User: The target is a phage head-tail joining protein from Lactococcus.

Target sequence: MGLLLKEDIKIQRVGAINQFGDTLYEEPFVIDGVEIERFPLFLVDNGQRVKRQRAKVTIFSSKDYSKKNLLHARVTDEDCRIYFIIKVCPRKNDEDNIIRTEIILEEEGGGDDN

Starting minibinder: PSYYSEEEVEELLEAVENADPEEADEIANFAFEVRMLREDYEDLFDSDEERDRFIDEAEEIYEEAANQ

Modelled complex:
Amino acid sequence: MGLLLKEDIKIQRVGAINQFGDTLYEEPFVIDGVEIERFPLFLVDNGQRVKRQRAKVTIFSSKDYSKKNLLHARVTDEDCRIYFIIKVCPRKNDEDNIIRTEIILEEEGGGDDN
Amino acid sequence: PSYYSEEEVEELLEAVENADPEEADEIANFAFEVRMLREDYEDLFDSDEERDRFIDEAEEIYEEAANQ
Repeated sequence: MGLLLKEDIKIQRVGAINQFGDTLYEEPFVIDGVEIERFPLFLVDNGQRVKRQRAKVTIFSSKDYSKKNLLHARVTDEDCRIYFIIKVCPRKNDEDNIIRTEIILEEEGGGDDN
Repeated sequence: PSYYSEEEVEELLEAVENADPEEADEIANFAFEVRMLREDYEDLFDSDEERDRFIDEAEEIYEEAANQ
């Protein structure tokens, strides 16, 4: 059994889109003690291999985060890296109770990373 | 929804089985997703040993292609 290091993250849900097409985010809230595992995504852009960072966040809570409108939310980690939520996966035990939620993040700039 | 369709999963499994170097980046991406989202892919493999062997094979294909 090993000791797992945990982080706190800030989450800002999508609020509105202004007249210029910019996304306006809601006030941040903090989730304490999440686990973050970072992994790459490999892409080809103009014949060049590029790497984009993704992360898996695990929230150890019985809350149903799939109902919290988190898709596309902005996430900021303790190193001030910025990600966007692309997938929210609640995980359940044998009694159909949520015991954790796994969230997949993609780093800022994904639209032009190619 | 899953990052890969059922048909895409089948194609990627065959690409790893055939050691297809033209699919190396997508094979690596799939292997990372299998590792990160184990529960979404739990029924794809008969055991954790089979899953880990698949991931090792996928990484070898990727590394061999990157060195060409």

All structures and binding outcomes here are computer predictions, not measurements.

The first mutant changes binder methionine 36 to leucine. Met36, in helix 2, lies against target Glu37, Phe39 and Lys56, and its backbone hydrogen-bonds to that lysine. What happens?

Advisor: The substitution is predicted to impair binding, so the starting design stays. The mutant has no reliable pose from which to read contacts. Possibly branched leucine fits this site less well than the longer, more flexible methionine.

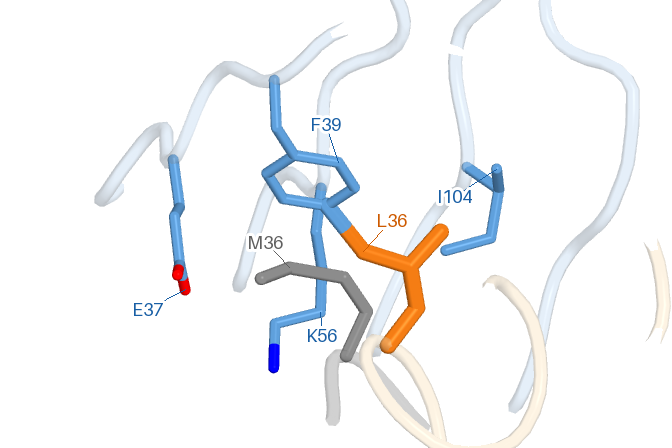
Methionine 36 to leucine, with the old side chain gray, the new one orange, and target Glu37, Phe39, Lys56 and Ile104 blue. These views use one predicted model apiece and draw its polar contacts as dashes; the text counts only contacts that most of the models share.

User: What about asparagine 29 to serine? This helix 2 residue touches target Leu41 and Phe42 and hydrogen-bonds to the Phe42 backbone.

Advisor: Predicted affinity falls, and asparagine stays. Where this mutant sits is uncertain, but serine may be too short to reach the target's backbone.

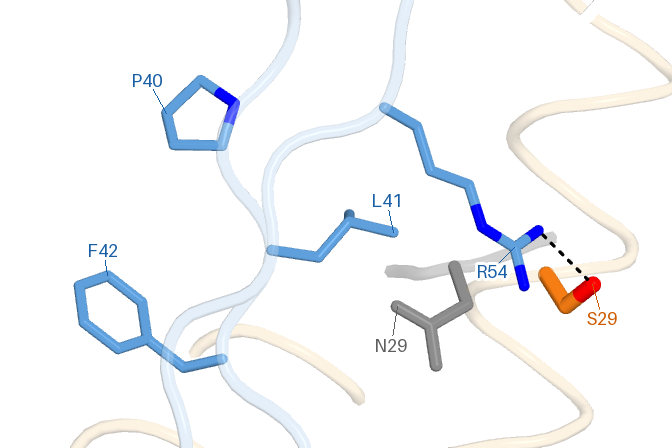
Asparagine 29 to serine, beside target Leu41 and Phe42.

User: Binder Leu37, in the loop after helix 2, rests on target Ile104. How does leucine 37 to tyrosine fare?

Advisor: The predicted effect is negative, so it is dropped. No dependable contacts emerge, though a large ring with a polar tip may be awkward where two aliphatic side chains meet.

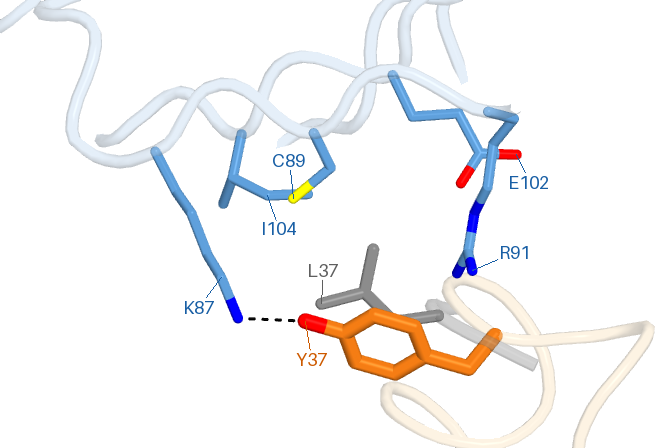
Leucine 37 to tyrosine, near target Cys89, Glu102 and Ile104.

User: And phenylalanine 32 to valine? The ring projects from helix 2 onto target Phe39 and Pro40.

Advisor: This is predicted to improve binding, and the mutant becomes the best design so far. Valine keeps both contacts. Elsewhere, binder Tyr3, Arg35 and Met36 gain contacts with target Ile86, Phe39 and Arg54, respectively. Binder Asp25 loses its packing against target Phe42 and Arg49, and binder Asn29 leaves target Leu41. A smaller nonpolar side chain may let the binder settle differently while covering the same patch.

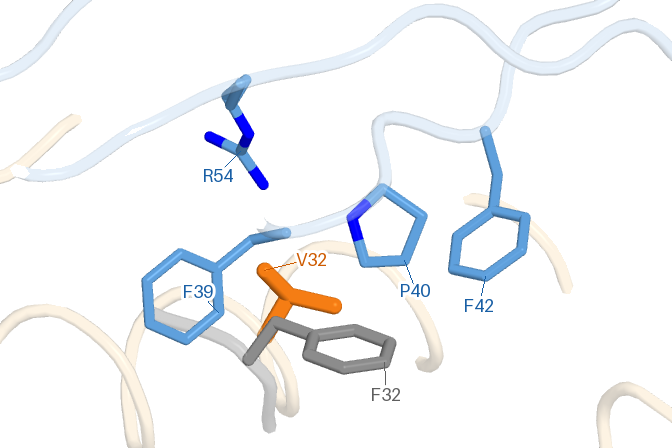
Phenylalanine 32 to valine, facing target Phe39 and Pro40.

User: On that design, take asparagine 29 to tryptophan with valine 32 to aspartate. The asparagine bonds to the backbone of target Phe42, and the valine covers target Phe39 and Pro40.

Advisor: Predicted affinity falls sharply, and neither is kept. The pose is unresolved. Losing the hydrogen bond or putting a charge on a nonpolar patch could each be costly, and this pair cannot separate them.

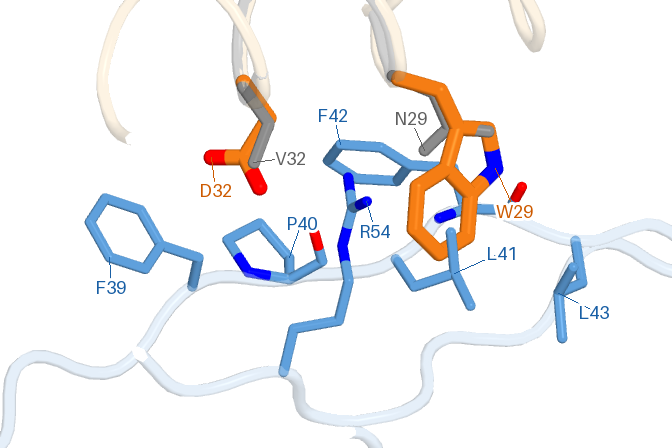
Asparagine 29 to tryptophan and valine 32 to aspartate, overlaid on the earlier pose near target Phe39, Pro40 and Phe42.

User: What does alanine 28 to lysine do? Its methyl group, on helix 2, meets target Phe42.

Advisor: It is predicted to diminish binding greatly, so alanine remains. The binder cannot be placed reliably, but a long, charged side chain probably finds little room against that ring.

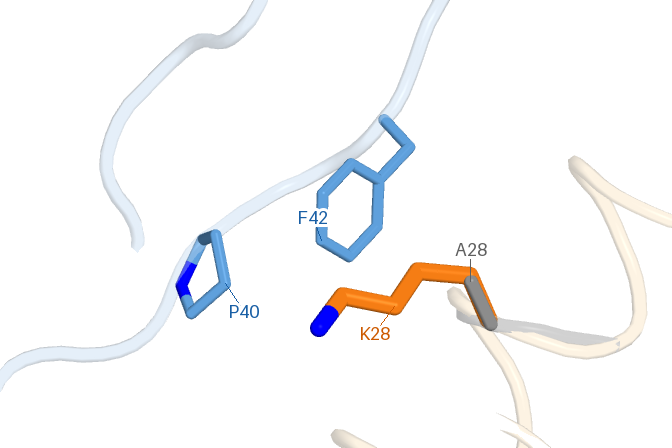
Alanine 28 to lysine, superimposed on the earlier pose beside target Pro40 and Phe42.

User: Binder Met36 now touches target Phe39, Arg54 and Ile104, keeping its backbone bond to target Lys56. What about methionine 36 to tryptophan?

Advisor: The predicted effect is strongly negative, and methionine stays. With no trustworthy pose, one inference is that the rigid indole cannot fit a space suited to a slender chain.

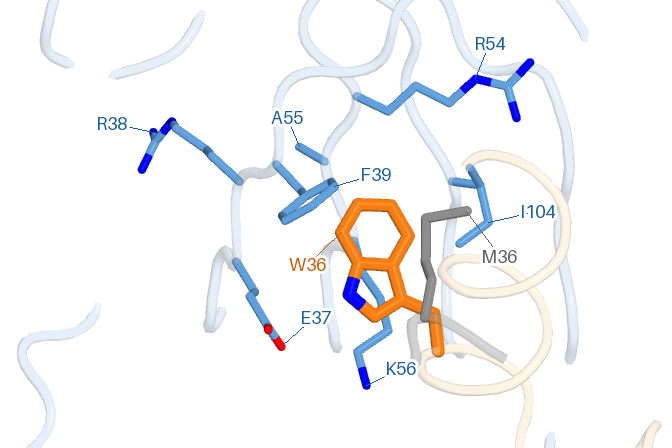
Methionine 36 to tryptophan, among target Phe39, Arg54, Lys56 and Ile104.

User: In helix 3, binder Tyr62 leans on target Phe42 and Arg49. How does tyrosine 62 to lysine compare?

Advisor: Lysine is predicted to impair binding and is not kept. Its contacts are uncertain, but it may give up aromatic packing while bringing a positive charge near the target's arginine.

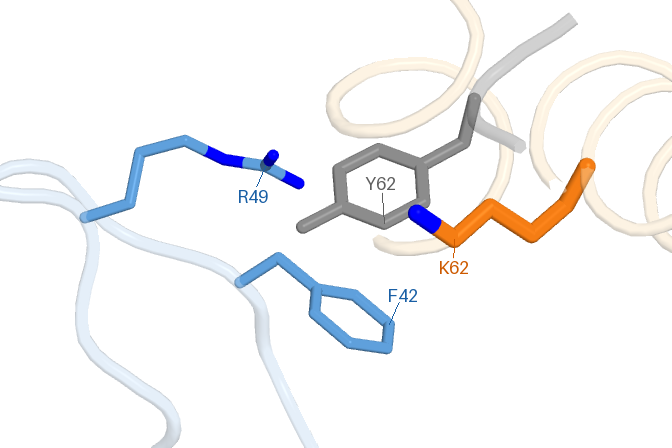
Tyrosine 62 to lysine, with target Phe42 and Arg49.

User: Consider methionine 36 to glutamate, again at the site lined by target Phe39, Arg54 and Ile104.

Advisor: Predicted affinity falls steeply, with no clear binding arrangement, so methionine remains. Despite the basic residues nearby, burying a carboxylate against nonpolar groups is likely costly. Together with leucine and tryptophan, this suggests a need for a side chain that is both flexible and nonpolar.

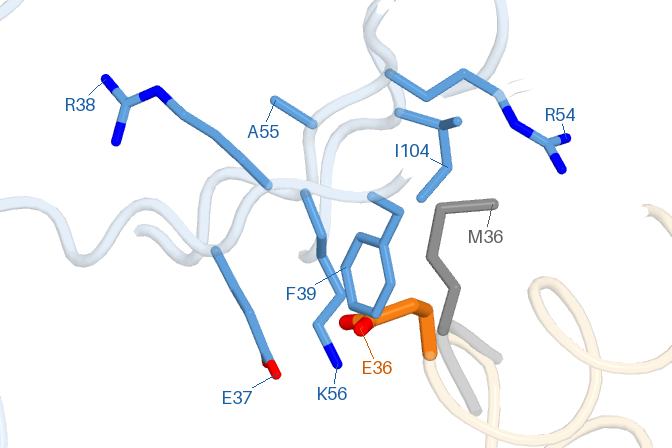
Methionine 36 to glutamate, placed on the earlier pose among target Phe39, Arg54, Lys56 and Ile104.

User: Binder Asp25, in helix 2, forms a salt bridge with target Arg49. What follows from aspartate 25 to glutamate?

Advisor: Predicted affinity rises, and Glu25 joins Val32 in the best design so far. Glutamate keeps the salt bridge and also lies against target Phe42 and Val44, while binder Tyr3 picks up target Lys87. The extra methylene probably adds reach and packing surface without sacrificing the charge pair.

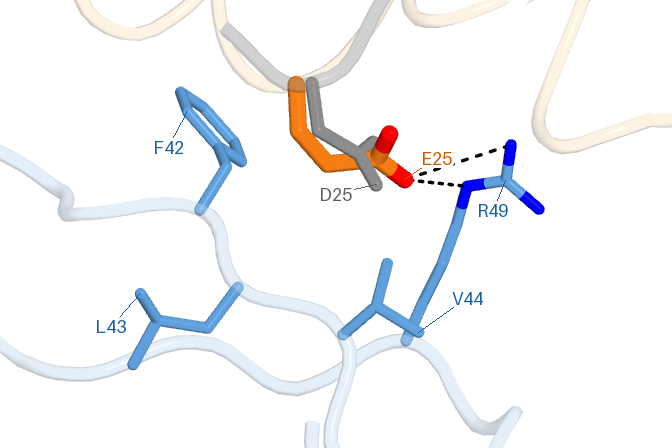
Aspartate 25 to glutamate, beside target Phe42, Val44 and Arg49.

User: Next is proline 1 to asparagine with tyrosine 3 to phenylalanine, in the binder's opening loop. The proline's backbone hydrogen-bonds to target Lys87. The tyrosine touches target Arg54, Ile86 and Lys87 and hydrogen-bonds to that arginine.

Advisor: The pair is predicted to boost binding, and both carry forward. Binder Asn1 keeps the backbone bond and adds contact with target Cys89. Binder Phe3 sits against target Ile86, Lys87 and Ile104, and both it and binder Met36 lose target Arg54. A ring without a hydroxyl may suit the isoleucines, but neither substitution can be credited alone.

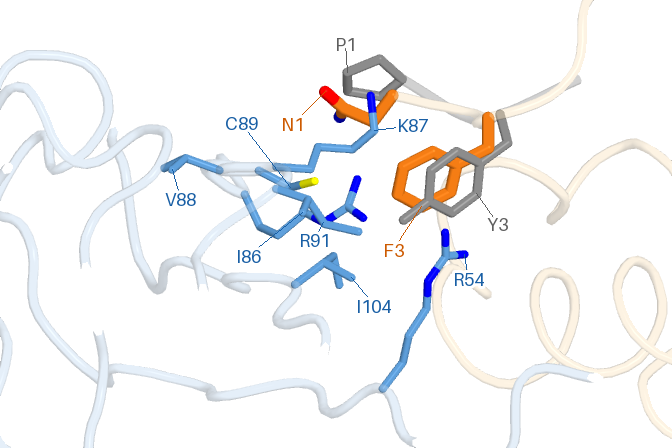
Proline 1 to asparagine and tyrosine 3 to phenylalanine, near target Ile86, Lys87, Cys89 and Ile104.

User: What about glutamate 25 to aspartate with alanine 65 to isoleucine? The glutamate contacts target Phe42, Val44 and Arg49, while the alanine, in helix 3, only grazes that arginine.

Advisor: Together they are predicted to diminish binding, so both are dropped. Aspartate holds the salt bridge but loses the two nonpolar contacts, and isoleucine stays at the fringe. The shorter acid is the likelier cause, given the earlier comparison at position 25, though isoleucine may contribute.

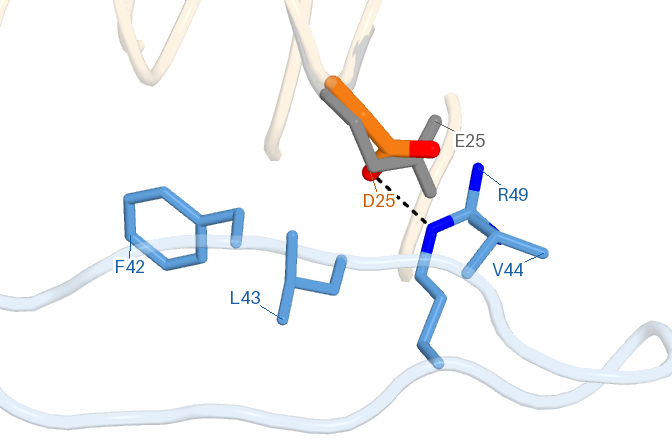
Glutamate 25 to aspartate, with target Phe42, Val44 and Arg49.

User: Binder Phe3 covers target Ile86, Lys87 and Ile104. How does phenylalanine 3 to histidine do?

Advisor: It is predicted to impair binding severely, and phenylalanine stays. Histidine only brushes target Lys87. Binder Asn1 also loses target Cys89, and binder Tyr62 loses target Arg49. The smaller, more polar ring seems a poor partner for the isoleucine patch.

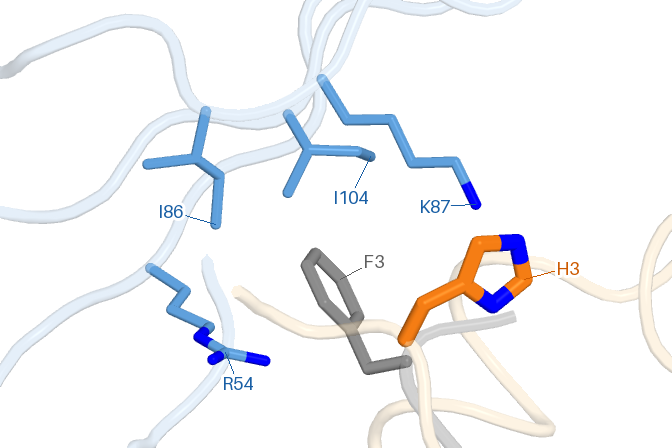
Phenylalanine 3 to histidine, near target Ile86, Lys87 and Ile104.

User: And alanine 65 to tyrosine, where the alanine hardly reaches target Arg49?

Advisor: The predicted effect is negative, so alanine is retained. Tyrosine makes similarly marginal contact, and binder Tyr62 loses its packing against that arginine. Added bulk may disturb a neighbor without supplying anything itself.

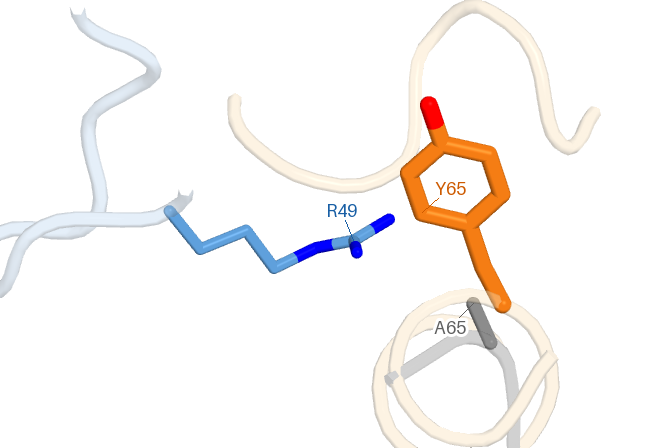
Alanine 65 to tyrosine, beside target Arg49.

User: Take asparagine 29 to leucine with leucine 37 to glutamate. The asparagine touches and hydrogen-bonds to target Phe42, and the existing leucine meets target Ile104.

Advisor: Predicted affinity falls a long way, and neither is adopted. There is no dependable pose. Leucine's side chain cannot hydrogen-bond and glutamate is a poor match for isoleucine, so either or both could be responsible.

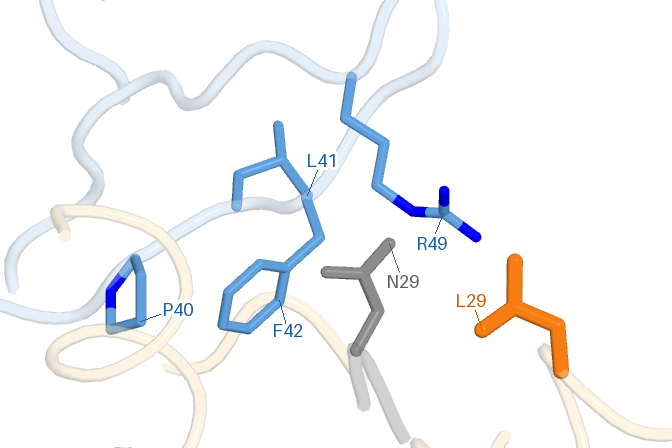
Asparagine 29 to leucine, overlaid on the earlier pose by target Leu41 and Phe42.

User: Binder Arg35, in helix 2, lies against target Phe39. What is the effect of arginine 35 to aspartate?

Advisor: Aspartate is predicted to diminish binding, so arginine stays. The new residue still touches target Phe39, and the contacts do not explain the difference.

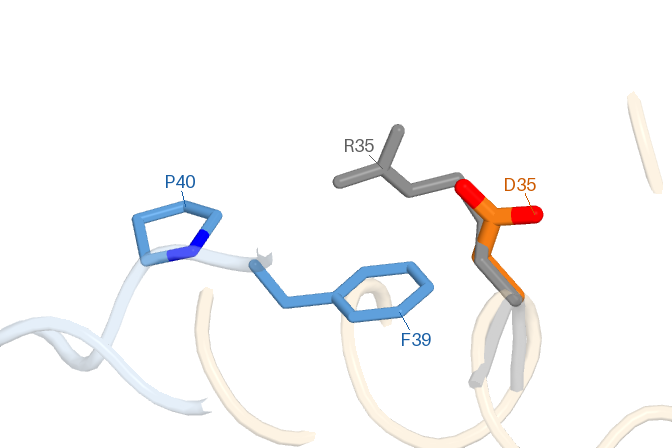
Arginine 35 to aspartate, next to target Phe39 and Pro40.

User: What about arginine 35 to isoleucine, at that same contact with target Phe39?

Advisor: Here too the predicted effect is negative, and arginine is kept. Isoleucine also preserves the contact. Since both an acidic and a nonpolar replacement fall short, arginine's length or positive charge may matter.

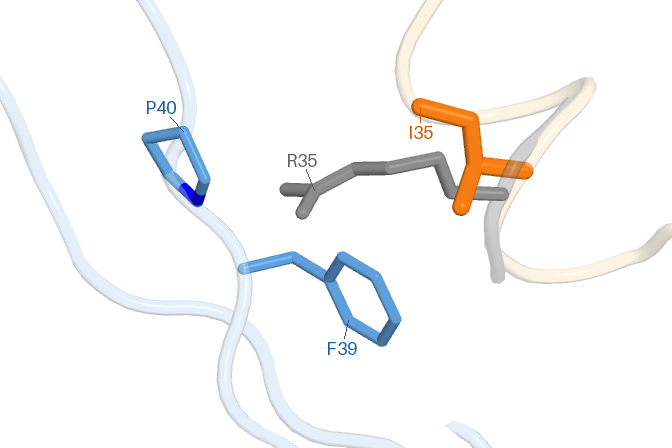
Arginine 35 to isoleucine, next to target Phe39 and Pro40.

User: How does asparagine 29 to phenylalanine fare? The asparagine rests on target Phe42 and bonds to its backbone.

Advisor: It is predicted to impair binding greatly and is discarded. The binder shifts, with the new ring on target Leu43 and the hydrogen bond gone. Binder Glu25 loses target Phe42 and Val44, and binder Asn1 loses target Cys89, although binder Met36 regains target Arg54. The asparagine probably helps hold the helix in register.

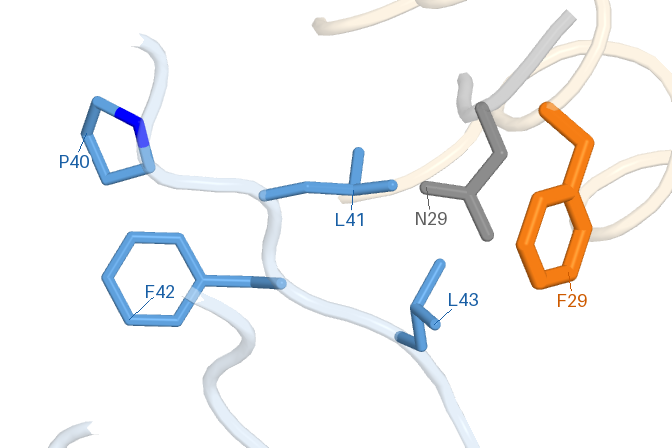
Asparagine 29 to phenylalanine, near target Phe42 and Leu43.

User: And asparagine 29 to glutamine, starting from that same bond to target Phe42?

Advisor: Predicted affinity falls sharply, so asparagine stays. The mutant's placement is unclear. Glutamine offers the same amide one methylene farther out, which suggests that exact reach matters as well as hydrogen-bonding chemistry.

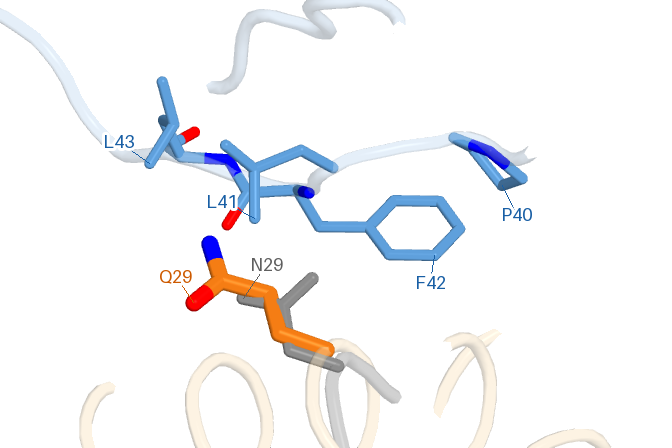
Asparagine 29 to glutamine, superimposed on the earlier pose near target Leu41, Phe42 and Leu43.

User: Which design is best overall, and what does this target want from a binder?

Advisor: The best design combines proline 1 to asparagine, tyrosine 3 to phenylalanine, aspartate 25 to glutamate and phenylalanine 32 to valine. Its predicted binding is far better than the starting design's, and its interface is modelled with confidence.

Final sequence: NSFYSEEEVEELLEAVENADPEEAEEIANFAVEVRMLREDYEDLFDSDEERDRFIDEAEEIYEEAANQ

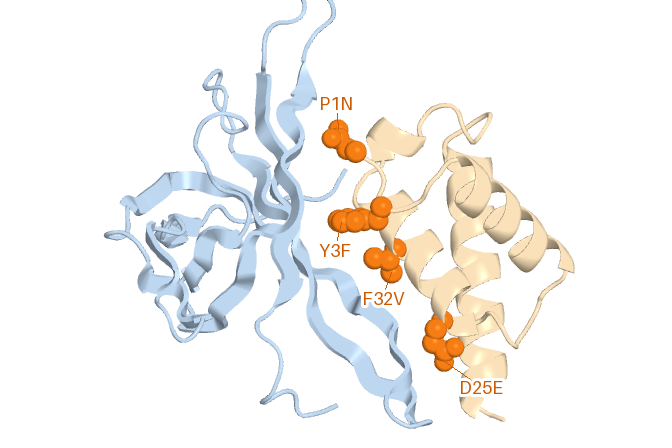
The whole final complex, with the target pale blue, the binder pale orange and side chains that differ from the start as orange spheres.

The predictions favor a binder whose helix 2 fits closely along the target strand from Phe39 to Val44. On that helix, they favor glutamate at 25 to pair with target Arg49 and reach target Phe42 and Val44, a small alanine at 28, and asparagine at 29 for the bond to the target's backbone. Around target Phe39, they prefer compact valine at 32, arginine at 35 and flexible, nonpolar methionine at 36.

Beyond the helix, they favor binder Phe3 against target Ile86 and Ile104, binder Leu37 against the latter, and binder Tyr62 against target Phe42 and Arg49. Binder Asn1 contacts target Lys87 and Cys89, though its own benefit is not isolated. Binder Glu39 and Asp40 form salt bridges with target Arg91, the glutamate also with target Arg100, but no mutant probes them.

The predictions argue against placing charged or polar groups on the nonpolar contacts at binder positions 3, 28, 36 and 62, adding bulk at 28, 32, 36, 37 or 65, and changing the length or chemistry of binder Asn29.